The starting design is a 77-residue minibinder that rests its first and third helices against a largely helical surface of a bacterial DUF3791 domain-containing protein. All structures and outcomes described here are computed predictions, and none comes from experiment.

The target sequence is: MNLDITNENLYLLLPGKVSRVAQIYAHEHHVTLIEALRCFYHSDTYKRLADESTKLWHYGPVALYQELVDELKQRGSE

The starting binder sequence is: SPRDELIAQIGEEIEELEENAFDPKAKAFIKKIRKLVKKYAKKEKEAKDAGDILLELKYAKLVQAAVRKLLALLASQ

On binder helix 1, L6, Q9 and I10 gather around target L33, while E13 hydrogen-bonds to the backbone of target L33 and I34. On helix 3, L57, A60 and K61 meet target L12, P15 and Y11, respectively. Further along, binder Q64 and R68 hydrogen-bond to target Y41 and Y46, and binder L71 lies against target L37, R38 and Y41. Each variant is made from, and compared with, the best design so far, called the baseline.

Following L57W, the complex is predicted to show essentially unchanged binding. The tryptophan on helix 3 keeps the leucine's contact with target L12 and reaches target L13, while binder L54 picks up target M1. The extra packing brings no evident benefit, and the leucine stays.

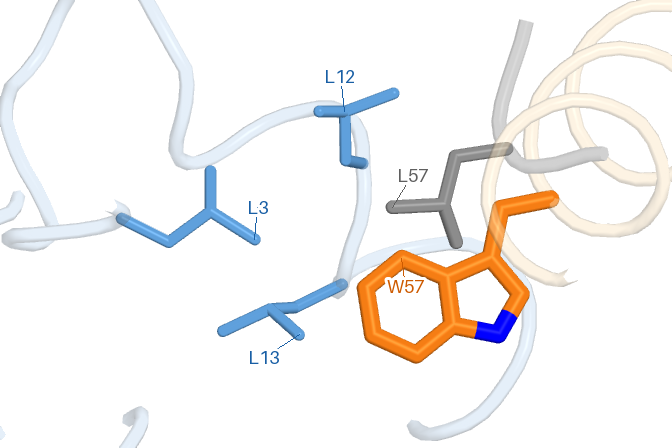
L57W, with the old side chain in gray, the new one in orange, and target L3, L12 and L13 in blue. Throughout, dashed lines are the polar contacts of just the one model drawn; a bond that most other predictions lack is treated as absent in the text.

The predicted change in binding for A75D is a large increase. The alanine, near the end of helix 3, has no stable contact, whereas aspartate forms a salt bridge with target R38 and a hydrogen bond to target H42. A carboxylate apparently suits this basic, polar patch, and the variant becomes the baseline.

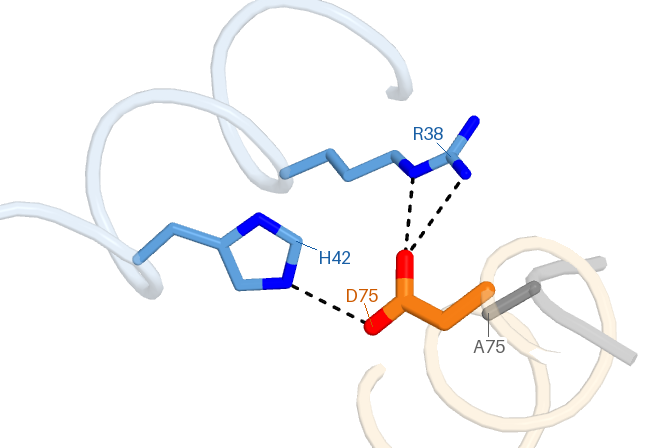
A75D beside target R38 and H42.

Binding-wise, the D75E variant is predicted to be impaired. Glutamate keeps the charge and the hydrogen bond to target H42, against which it also packs, but loses the salt bridge to target R38. Its extra methylene may place the carboxylate less well in this baseline, which retains aspartate.

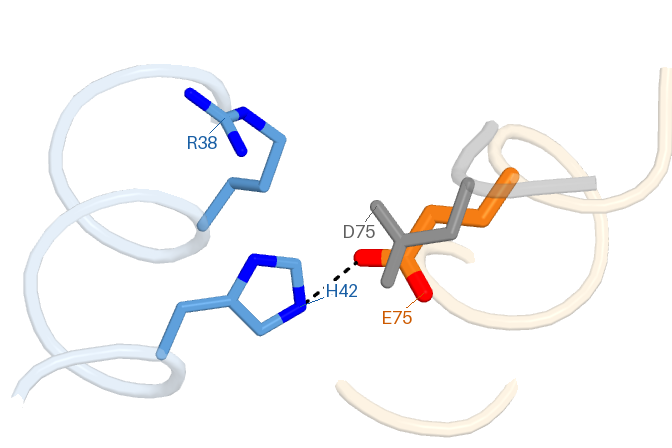
D75E beside target R38 and H42.

After R68M, the complex shows weaker modelled binding. Methionine still lies against target Y41 from helix 3, but lacks the arginine's hydrogen bond to target Y46. This suggests that the polar tip of the side chain contributes, and arginine is kept.

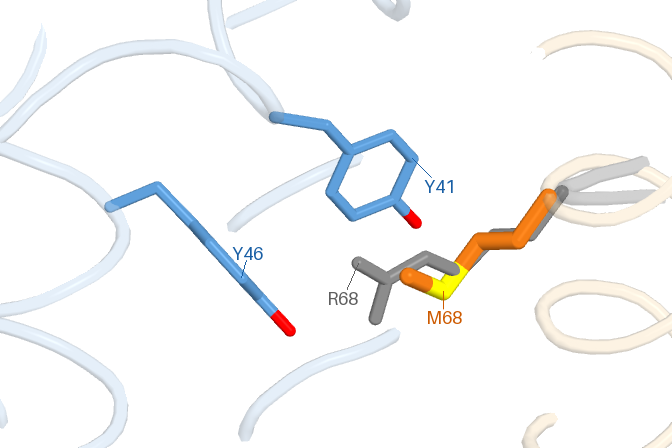
R68M with target Y41 and Y46.

For D75L, the computed effect on binding is a large decrease. The binder can no longer be placed reliably on the target, so its new contacts are unknown. Leucine cannot reproduce the aspartate's bonds to target R38 and H42, which probably contributes to the loss. The replacement is dropped.

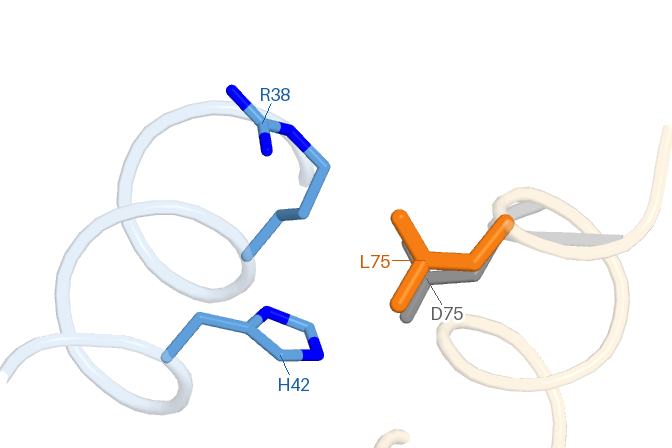
D75L with target R38 and H42.

In predicted binding, the L74K variant is severely impaired. The baseline leucine on helix 3 makes a backbone hydrogen bond with target R38, and with lysine no dependable arrangement emerges. Since lysine has the same backbone, a likelier cause is its positive charge near that arginine, or the loss of nonpolar packing. Leucine remains.

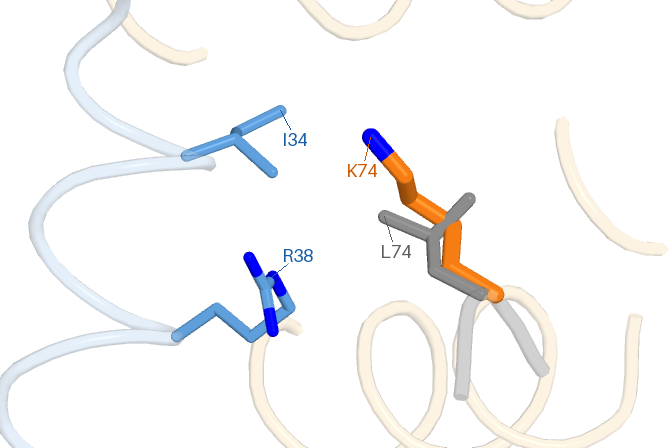
L74K with target I34 and R38.

Following I10L, the complex is expected to bind more strongly. Isoleucine on helix 1 touches only target L33, while leucine reaches target I34 as well. Moving the branch point away from the backbone seems to fit this hydrophobic pair better, and the replacement joins A75D in the baseline.

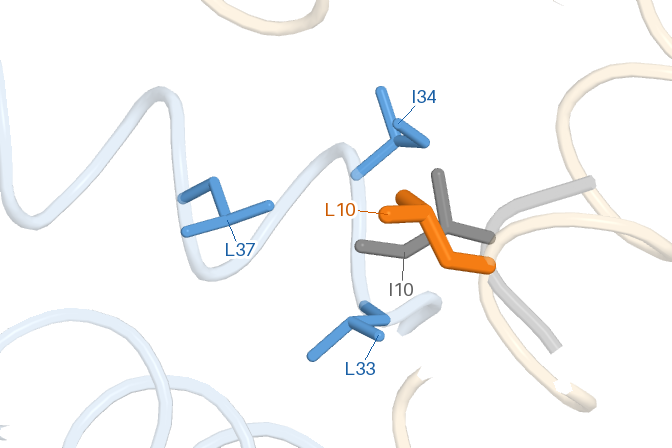
I10L near target L33, I34 and L37.

The modelled change in binding for R68V is a decrease. Like methionine, valine preserves the contact with target Y41 and gives up the hydrogen bond to target Y46. The similar result from differently shaped nonpolar residues points to that bond as the missing element, and arginine again stays.

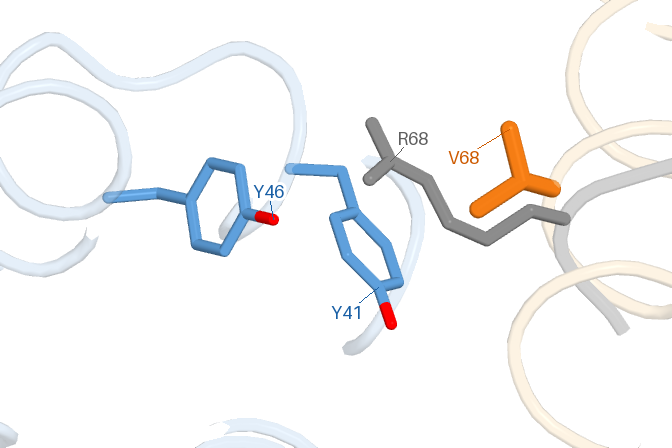
R68V with target Y41 and Y46.

As for binding, the E13H variant is predicted to be greatly impaired. Glutamate on helix 1 sits against target T32, L33 and I34 and hydrogen-bonds to the backbone of the latter two. Histidine loses both interactions with target I34, and binder Q9 comes away from target L33. These target residues begin a helix, where exposed backbone NH groups plausibly favor a carboxylate cap. The baseline keeps glutamate.

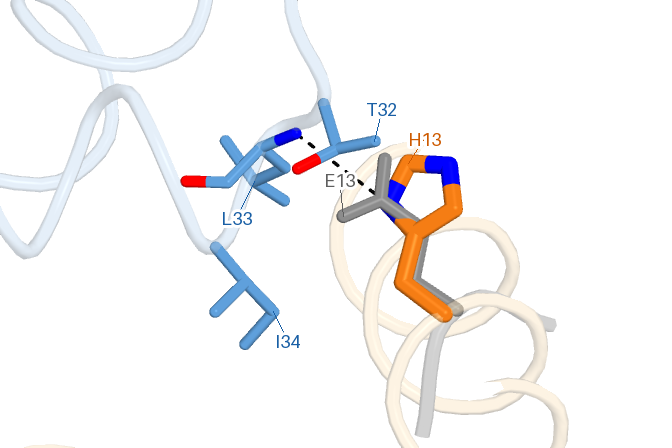
E13H at target T32, L33 and I34.

With I53L, the complex shows about the same computed binding. Isoleucine on helix 3 only grazes target M1, and leucine settles against it more fully. Chain termini are often mobile, so this contact may be worth little. The replacement is not carried forward.

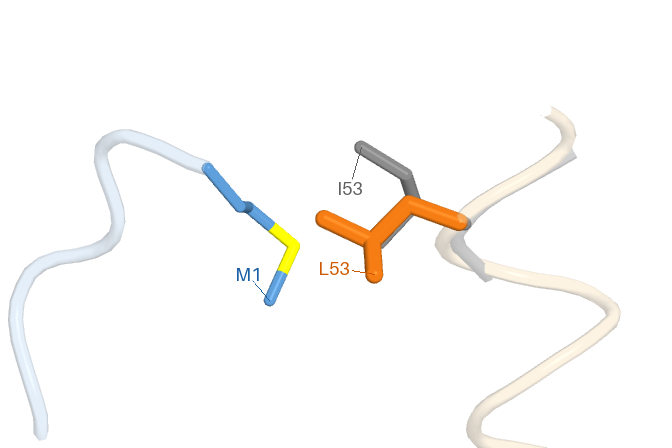
I53L beside target M1.

The predicted effect of E13L on binding is a steep decrease. The variant has no trustworthy placement on the target. A leucine side chain cannot accept the hydrogen bonds that glutamate receives from the backbone of target L33 and I34, which fits the capping interpretation. The baseline stands.

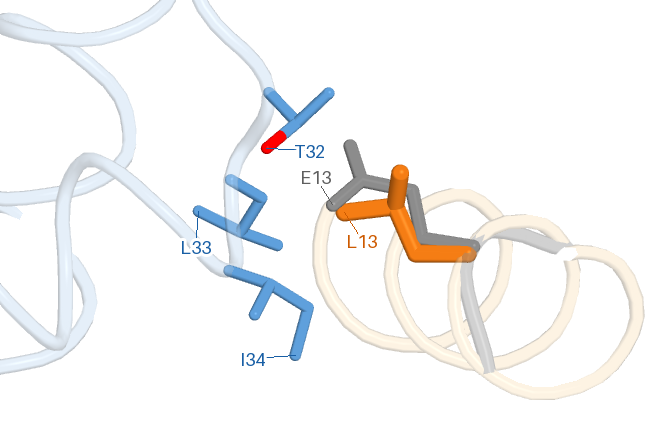
E13L, superimposed on the earlier design's pose, with target T32, L33 and I34.

Binding-wise, the E5D variant is modelled as essentially unchanged. Both acidic side chains merely brush target Q23 from helix 1, so shortening this peripheral residue seems to disturb little. Glutamate is retained.

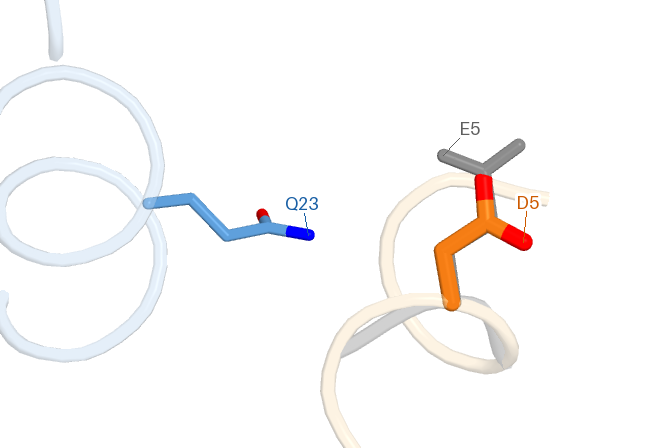
E5D near target Q23.

Following L17I, the complex again shows little difference in predicted binding. On helix 1, a glancing contact with target I34 becomes closer packing, and binder L71 also reaches that residue. The contacts do not explain why no gain follows, and the baseline is unaltered.

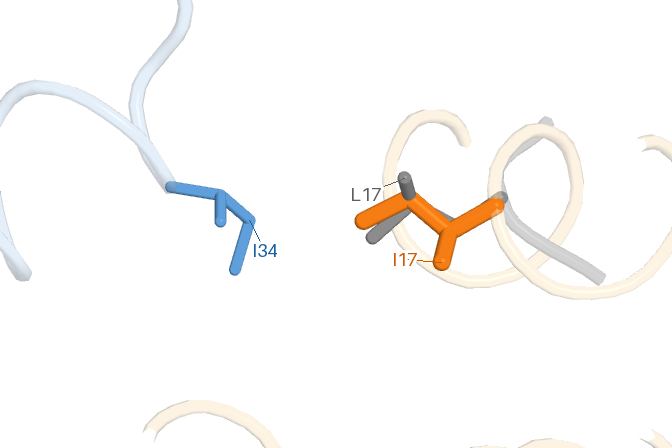
L17I beside target I34.

For L57Q, the expected change in binding is a decrease. In the current baseline the leucine touches target M1 and L12, while glutamine keeps only the latter. Given that tryptophan is tolerated here, the position seems to need hydrophobic character more than a particular size. Leucine stays.

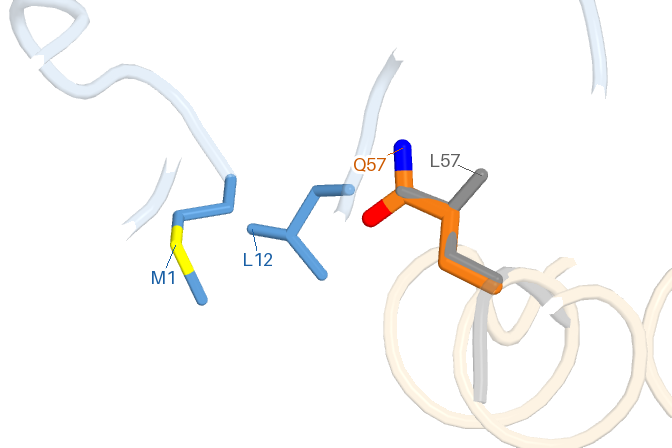
L57Q with target M1 and L12.

In modelled binding, the E13R variant is much weaker. Its position on the target is too uncertain for contacts to be read. Arginine offers a positive charge and hydrogen-bond donors where the backbone of target L33 and I34 appears to need an acceptor. As with histidine and leucine, the replacement is set aside.

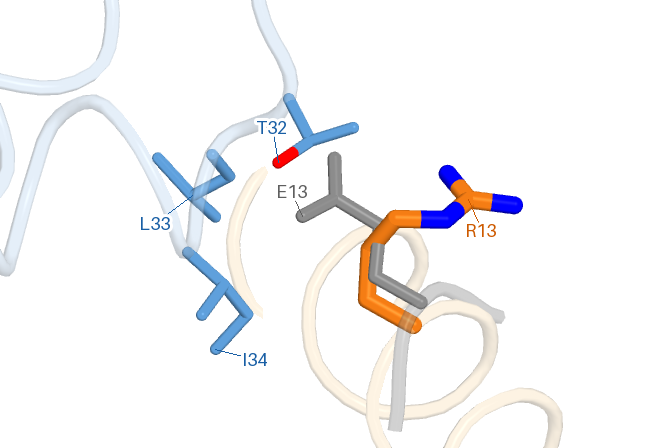
E13R at target T32, L33 and I34.

After L17W, the complex is predicted to show impaired binding. Tryptophan has no more than the leucine's marginal contact with target I34, and binder L10 loses its hold on that residue. The bulky ring may disturb neighboring packing in a way that the smaller isoleucine does not. Leucine is kept.

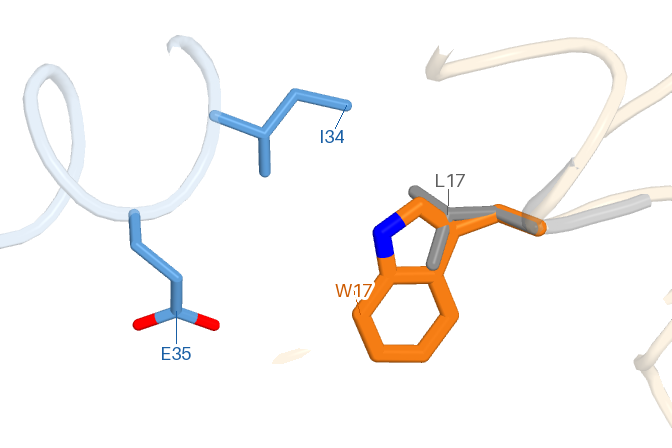
L17W near target I34 and E35.

The computed change in binding for L6Y is an increase. Tyrosine on helix 1 meets the same target residues as leucine, namely S19, Q23 and L33. Elsewhere, binder P2 gains target R20 and binder L54 gains target L12, while binder L10 loses target I34. A ring bearing a hydroxyl may suit this partly polar surface, although a small shift of the whole binder could also be responsible. The variant becomes the baseline.

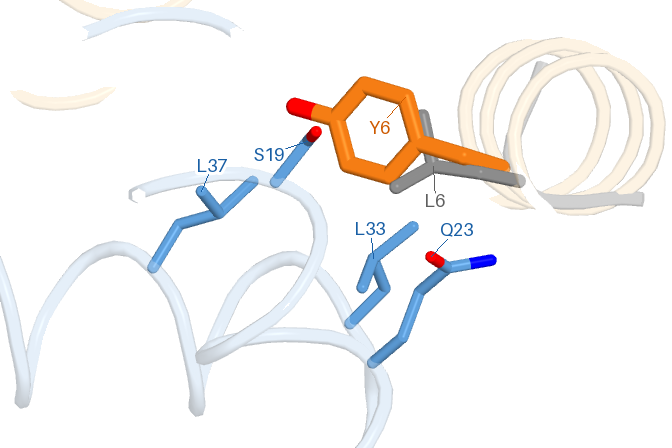
L6Y among target S19, Q23, L33 and L37.

Binding-wise, the D75E variant of this newer baseline is predicted to be about unchanged. As before, glutamate bonds to and packs against target H42 but forfeits the salt bridge to target R38, and now binder L74 also loses contact with that arginine. The contacts do not account for the milder outcome, and the cost of the longer acid seems to depend on the rest of the design. Aspartate remains.

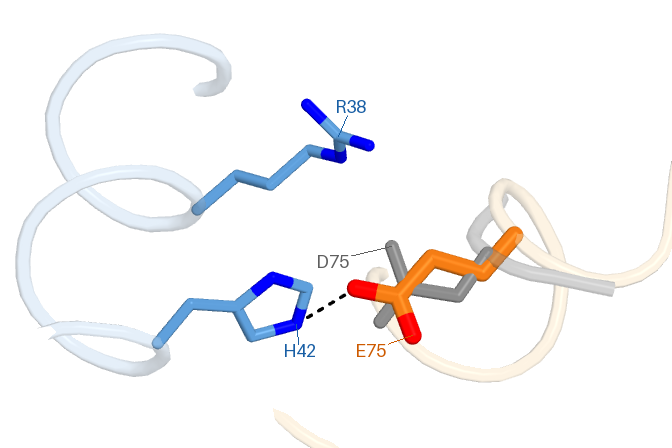
D75E with target R38 and H42.

Following K61V, the complex shows improved predicted binding. Lysine on helix 3 touches only target Y11, whereas valine nestles among target Y11, L12 and P15, and binder A60 regains contact with that proline. A compact, uncharged side chain probably fits this nonpolar patch better, and the replacement is kept.

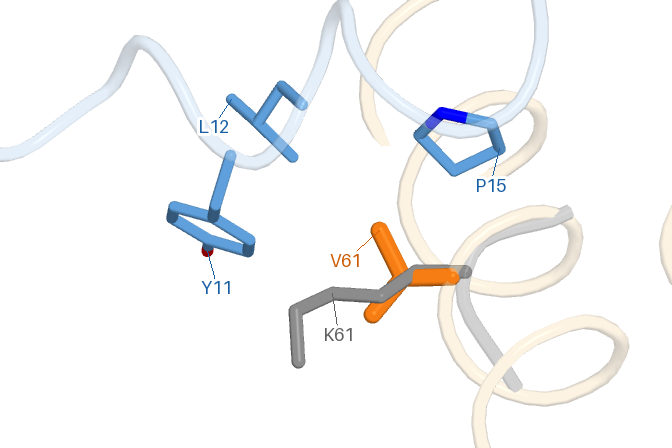
K61V among target Y11, L12 and P15.

The best design of the series combines L6Y, I10L, K61V and A75D. It is predicted to bind far better than the starting design, and its interface is modelled with confidence.

Its sequence is: SPRDEYIAQLGEEIEELEENAFDPKAKAFIKKIRKLVKKYAKKEKEAKDAGDILLELKYAVLVQAAVRKLLALLDSQ

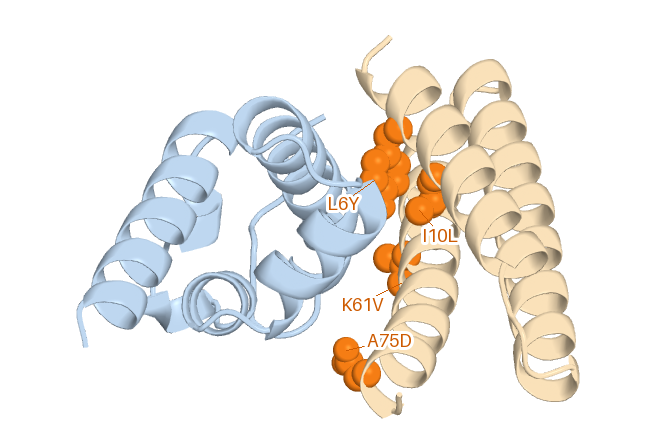
The whole final complex, with the target in pale blue, the binder in pale orange, and the side chains that differ from the start as orange spheres.

Against this target, the predictions favor a binder with two acidic anchors. Glutamate at position 13 engages the backbone of target L33 and I34, and aspartate at position 75 pairs with target R38 and H42, where glutamate is at best comparable. Arginine is preferred at position 68, apparently for its hydrogen bond to target Y46. Binder Q64 and L71 also sit against the surface around target Y41, although no variant tests them.

For packing, the predictions favor tyrosine at position 6 near target L33, a compact hydrophobe such as valine at position 61, and a nonpolar residue at position 57 beside target L12. Leucine is favored at position 74 and at position 10, though the latter's direct contacts do not persist in the final complex. They disfavor replacing either anchor with a non-acidic residue, placing lysine next to target R38, putting glutamine at position 57, or crowding position 17 with tryptophan. Additional contact alone, as at positions 17, 53 and 57, does not ensure stronger predicted binding.